# Fitting a helical minibinder to a MalT-like TPR domain

The site on this MalT-like TPR region domain-containing protein, from a Chloroflexota bacterium, posed a problem of mixed chemistry. Aliphatic and aromatic side chains lay beside glutamates, hydroxyl groups and exposed loop backbone. A 64-residue minibinder had to cover nonpolar surface without leaving polar groups short of partners.

Target sequence: MLEATINATLSSSTATPEMRLIAGSGLALISEQQSRGTSAQAQYAAMQIAQHTFAAFISGDRVLGLLAHTMGSLDQATGHFEDALAFCRKAGYRPELAWTCCDYADMLRERDADGDRAKATSLLDESLAISSELGMRPLMERVLSRREILGA

Starting binder: SKMSKVLKKITALIQKHGGGSKEGMMKKVKKEVLKEFPDLTEEELEQFEEYYKMAYEIYKAQYE

The two are predicted to dock like this:
Amino acid sequence: MLEATINATLSSSTATPEMRLIAGSGLALISEQQSRGTSAQAQYAAMQIAQHTFAAFISGDRVLGLLAHTMGSLDQATGHFEDALAFCRKAGYRPELAWTCCDYADMLRERDADGDRAKATSLLDESLAISSELGMRPLMERVLSRREILGA
Amino acid sequence: SKMSKVLKKITALIQKHGGGSKEGMMKKVKKEVLKEFPDLTEEELEQFEEYYKMAYEIYKAQYE
């Protein structure tokens, strides 16, 4: 249902920019969760207009970070995740901040450069604190899994 | 544009009321948006309803 609505919106010649933005954000999130079809490269190109914005409650910078990470463009992903953190903190939007922390920690764990494990652990701790306070069960379960992988 | 203002208001309301919330949050957001923007055209109302429905479904999938 949601996926079909997303695909219909993205195929529409009359969809507004705002509708395309929220649909594109949803597609990226579903693809990450389900390892689905659409090339991350194509999605990334299509979502450049989302920089430094929210589509409702979704940070466009987080979406770009996720797509860049999937593409293996880890330096680009870093820049996008840092922008997403800054934007979410400035806006005070804690649910998306918590998700951004978790996604960024996943990227840092994979990059594994000097200091990345410590930063990933700190981000997961922040994500868990927020998600526990707000009762965000999908994120809480995800963070606990990531902490076990890191040996935290 | 008017739709840009509506989008910013939706975002602000979700940020104010969101996080682990029930379906009631989206009803609250819709009510407050329509209260602030009572003069939306039929076309703008359709765009708002489509946007709101998609945002609500993504919210459910991600946060609940």

Nothing was tested at the bench, so all structures and changes in binding are computed predictions. Each candidate was made from, and compared with, the running best, initially the starting binder. Residues belong to the binder unless marked as the target's.

## 1. Positions 15, 63 and 64

Lysine in place of Gln15, serine in place of Tyr63 and arginine in place of Glu64 brought a predicted loss. No reliable pose emerged. Tyr63, on helix 3, had covered the target's Phe57, Pro95 and Met136, a nonpolar patch probably too broad for serine.

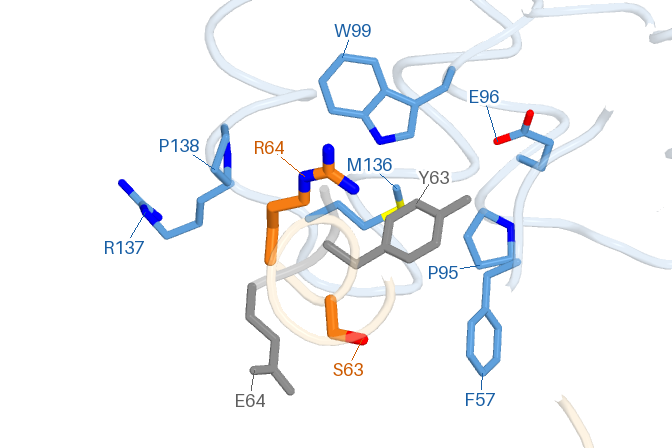
Serine in place of Tyr63 and arginine in place of Glu64 near target Phe57, Met136 and Arg137, with old side chains gray, new ones orange and target residues blue. Here and below, any dashes link polar atoms that lie close in one sampled model; the text goes by what most predictions agree on, which may be fewer bonds.

## 2. Positions 62 and 64

With arginine in place of Gln62 and alanine in place of Glu64, the ranking barely moved. Glutamine had hydrogen-bonded to the target's Glu96. Arginine formed a salt bridge there but also approached the target's own Arg62, so repulsion may have offset attraction. Alanine gave up a backbone hydrogen bond to the target's Arg137.

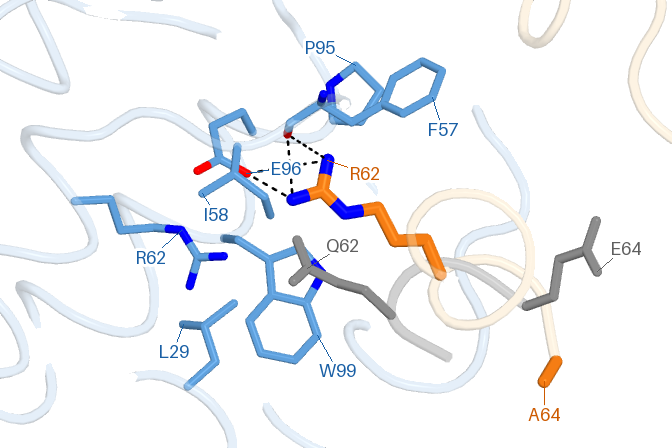
Arginine in place of Gln62 and alanine in place of Glu64, near target Arg62, Glu96 and Trp99.

## 3. Positions 51, 55 and 59

This candidate carried lysine in place of Tyr51, aspartate in place of Ala55 and phenylalanine in place of Tyr59, and ranked lower. Its placement was uncertain. Tyr51 had lain against the target's Met19, Ile22 and Ala56, and Ala55 also met that alanine. Burying charges there was plausibly costly.

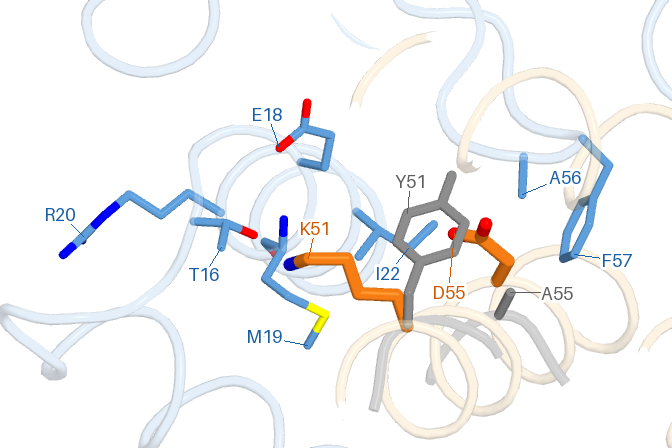
Lysine in place of Tyr51 and aspartate in place of Ala55, overlaid on the earlier pose near target Met19, Ile22 and Ala56.

## 4. Positions 15, 51 and 54

Methionine in place of Gln15, valine in place of Tyr51 and phenylalanine in place of Met54 left the rank essentially unchanged. Valine only grazed the target's Met19 and Ile22, while phenylalanine reached further, to the target's Leu2, Ile6 and Thr9. One nonpolar side chain may have compensated for another.

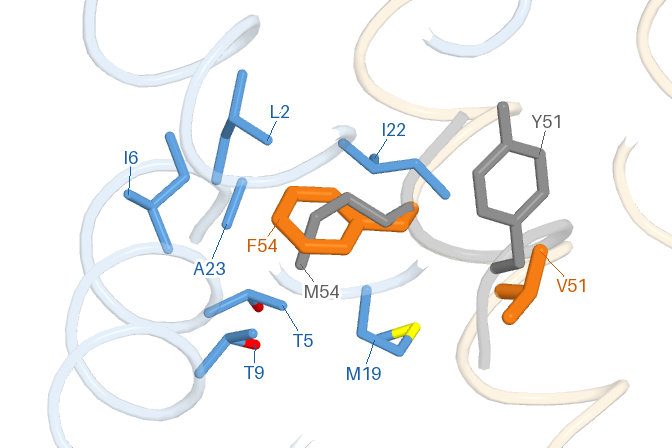
Phenylalanine in place of Met54 and valine in place of Tyr51, near target Ile6, Met19 and Ile22.

## 5. Positions 51 and 58

Serine in place of Tyr51 and valine in place of Ile58 gave a predicted loss. No dependable pose remained. The isoleucine had rested on the target's Leu2 and Ile58, so shrinking both residues probably left too much nonpolar surface uncovered.

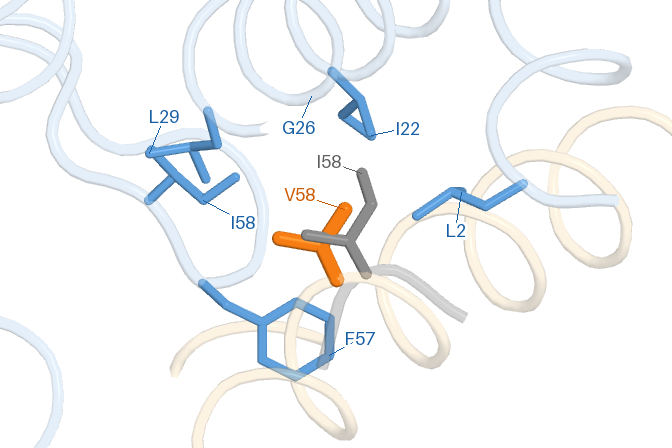
Valine in place of Ile58, near target Leu2, Ile22 and Ile58.

## 6. Positions 18, 55 and 61

Combining serine in place of Gly18, proline in place of Ala55 and glutamine in place of Ala61 lowered the rank. The complex was not confidently modelled. Gly18 and Ala61 had offered little contact, whereas Ala55 met the target's Ala56 from within helix 3, which proline could have distorted.

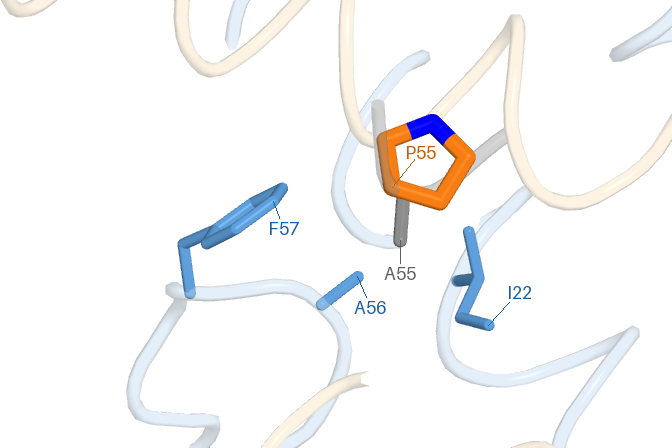
Proline in place of Ala55, near target Ile22, Ala56 and Phe57.

## 7. Positions 58, 63 and 64

A predicted loss followed glycine in place of Ile58, serine in place of Tyr63 and isoleucine in place of Glu64. The binder had no convincing position. The side chains that had covered the target's Leu2, Ile58 and Met136 were gone, and glycine may also have loosened the helix.

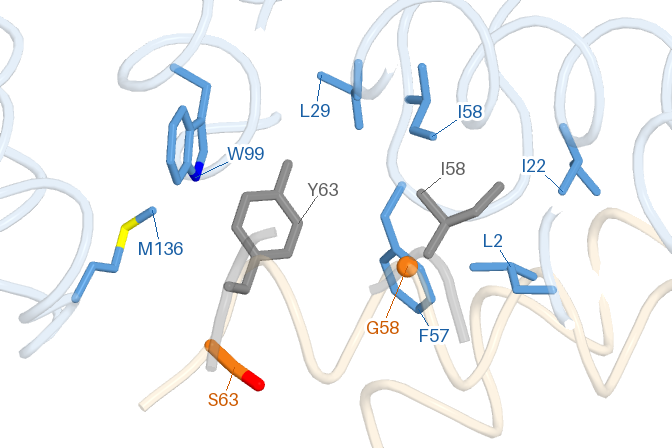
Serine in place of Tyr63 and glycine in place of Ile58, near target Leu2, Phe57 and Met136.

## 8. Positions 11, 14 and 47

With lysine in place of Thr11, arginine in place of Ile14 and tyrosine in place of Gln47, the candidate ranked lower. Its pose was unresolved. On helix 1, Ile14 had leaned on the target's Phe57 and Thr11 had brushed the target's Ala56; long, charged replacements perhaps fitted poorly.

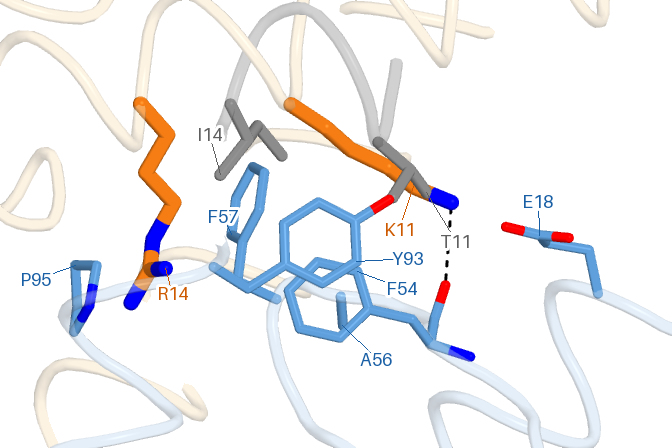
Lysine in place of Thr11 and arginine in place of Ile14, near target Ala56, Phe57 and Tyr93.

## 9. Positions 4, 63 and 64

Alanine in place of Ser4, alanine in place of Tyr63 and aspartate in place of Glu64 produced a predicted loss. No trustworthy complex formed. Ser4 had lacked a steady partner and Glu64 had proved replaceable, which pointed toward the missing tyrosine ring.

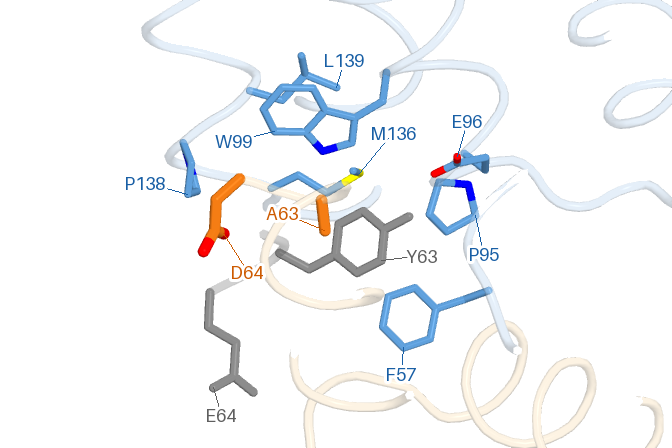
Alanine in place of Tyr63 and aspartate in place of Glu64, overlaid on the earlier pose near target Phe57, Pro95 and Met136.

## 10. Positions 15, 20 and 54

The candidate with lysine in place of Gln15, tyrosine in place of Gly20 and asparagine in place of Met54 ranked lower. It found no settled pose. Met54 had nestled among the target's Met19, Ile22 and Ala23, surroundings unlikely to satisfy a short polar amide.

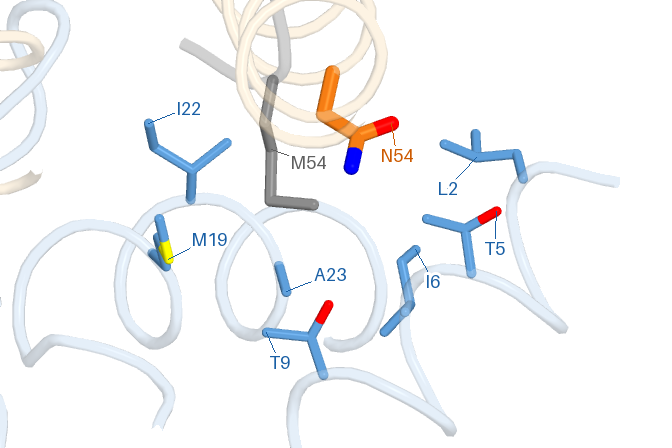
Asparagine in place of Met54, near target Met19, Ile22 and Ala23.

## 11. Positions 54, 55 and 62

Alanine in place of Met54, tyrosine in place of Ala55 and tyrosine in place of Gln62 led to a predicted loss. The docking was uncertain. Alanine probably underfilled the methionine's site, while a ring at 55 may have crowded the target's Ala56.

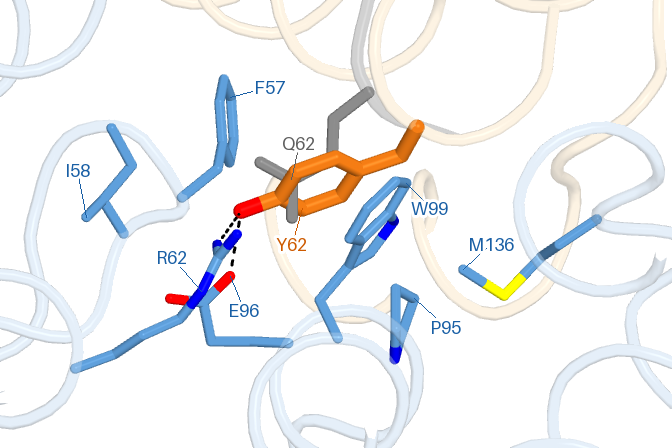
Tyrosine in place of Gln62, near target Phe57, Glu96 and Trp99.

## 12. Positions 7 and 15

Methionine in place of Leu7 and glutamate in place of Gln15 brought a large predicted gain, and both entered the running best. Leucine had hardly reached the target; the longer methionine lay against the target's Glu18 and Met19. Residue 15 left the target's Tyr93. Elsewhere, Ser4 gained a hydrogen bond to the target's Glu18, and Gln47 to the target's Thr14 backbone. The binder seemed to have reseated, though neither mutation was tested alone.

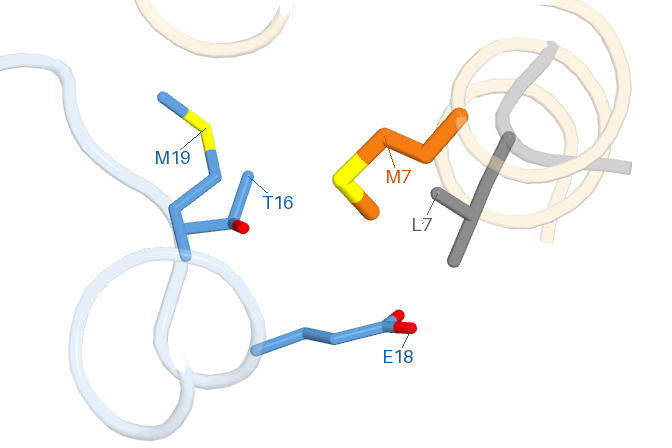
Methionine in place of Leu7 near target Glu18 and Met19, with the old binder overlaid on the new pose.

## 13. Positions 54, 57 and 61

With leucine in place of Met54, aspartate in place of Glu57 and serine in place of Ala61, the candidate ranked higher and became the running best. Leucine kept the target's Ile22 and Ala23 and exchanged the target's Thr9 for its Thr5 and Ile6. The shorter aspartate added a hydrogen bond to that Thr5, while residue 61 stayed marginal. Either closer packing or the new bond could have helped.

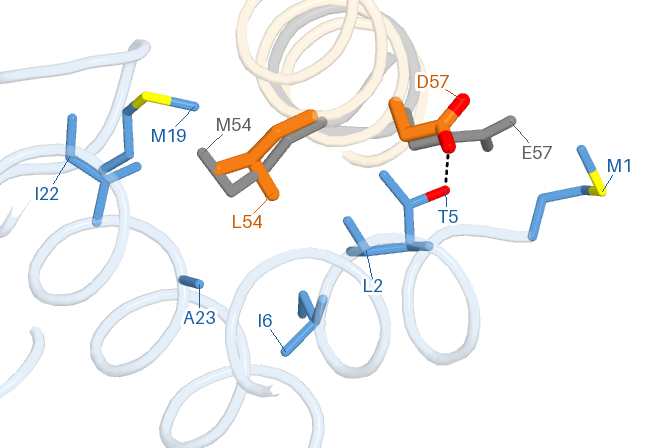
Leucine in place of Met54 and aspartate in place of Glu57, near target Thr5, Ile6 and Ile22.

## 14. Positions 50, 54 and 62

Lysine in place of Glu50, methionine in place of Leu54 and tyrosine in place of Gln62 caused a large predicted loss. Glu50's hydrogen bonds to the target's Ser12 and Thr14 disappeared, as did Asp57's to the target's Thr5. Methionine packed widely and tyrosine still bonded to the target's Glu96, so the lost bonds were a plausible explanation.

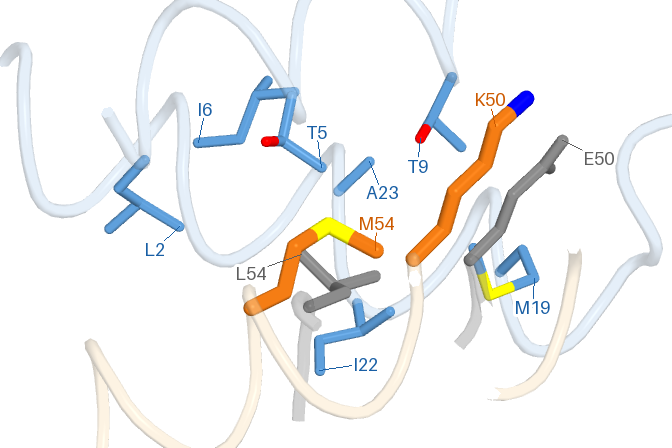
Methionine in place of Leu54 and lysine in place of Glu50, near target Thr5, Met19 and Ile22.

## 15. Positions 22, 46 and 58

Glutamate in place of Lys22, alanine in place of Glu46 and leucine in place of Ile58 gave a predicted gain, and all were carried forward. Leucine still met the target's Ile58 but traded the target's Ala56 for its Leu2, perhaps a better nonpolar fit. Residues 22 and 46 no longer touched the target steadily, so the contacts explained little.

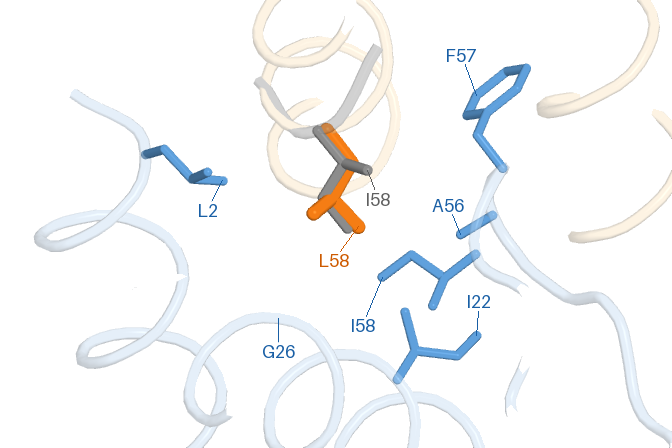
Leucine in place of Ile58, near target Leu2, Ala56 and Ile58.

## 16. Positions 54, 55 and 62

With glutamine in place of Leu54, tyrosine in place of Ala55 and tryptophan in place of Gln62, the candidate ranked far lower. No credible pose survived. A polar amide had replaced the leucine beside the target's Ile6 and Ile22, and bulky rings may have disturbed the fit around the target's Phe57, whose backbone Gln62 had bonded to.

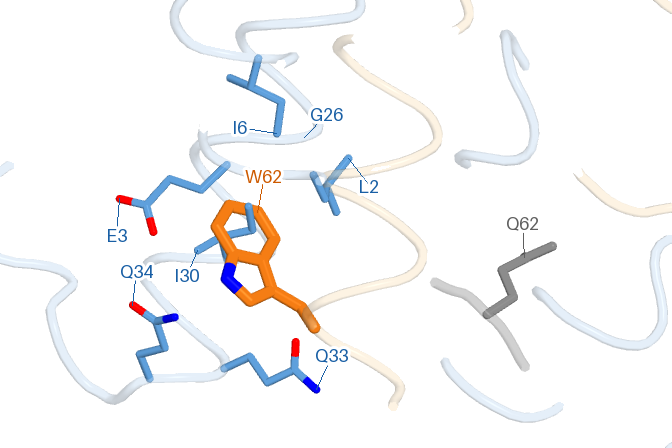
Tryptophan in place of Gln62, overlaid on the earlier pose, with target Leu2, Ile6 and Ile30.

## What the predictions favored

Candidate 15 was the overall best, ranking far above the start with a confidently modelled interface.

Final binder: SKMSKVMKKITALIEKHGGGSEEGMMKKVKKEVLKEFPDLTEEELAQFEEYYKLAYDLYKSQYE

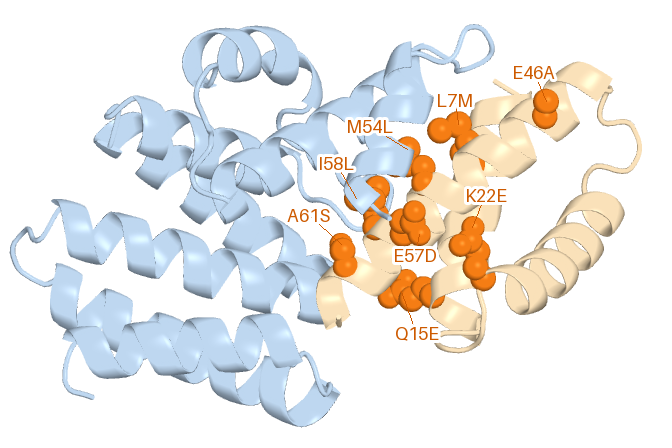
The final complex, with the target pale blue, the binder pale orange and side chains differing from the start as orange spheres.

The predictions favored substantial nonpolar side chains along helix 3: leucine at 54 against the target's Ile6, Ile22 and Ala23, leucine at 58 against its Leu2 and Ile58, and tyrosines at 51, 59 and 63 covering its Met19, Phe57 and Met136 respectively. Helix 1 contributed Met7 beside the target's Met19 and Ile14 beside its Phe57.

Around that core they favored hydrogen-bonding groups: Ser4 for the target's Glu18, Gln47 and Glu50 for its Ser12–Thr14 loop, Asp57 for its Thr5, and Gln62 for its Phe57 backbone.

Choices to avoid included tiny or polar residues at 54, small ones at 58 or 63, replacements for Ala55, rings at 62 and lysine at 15 or 50. Each appeared only in lower-ranked candidates, but always alongside other mutations, so these preferences remained inferences.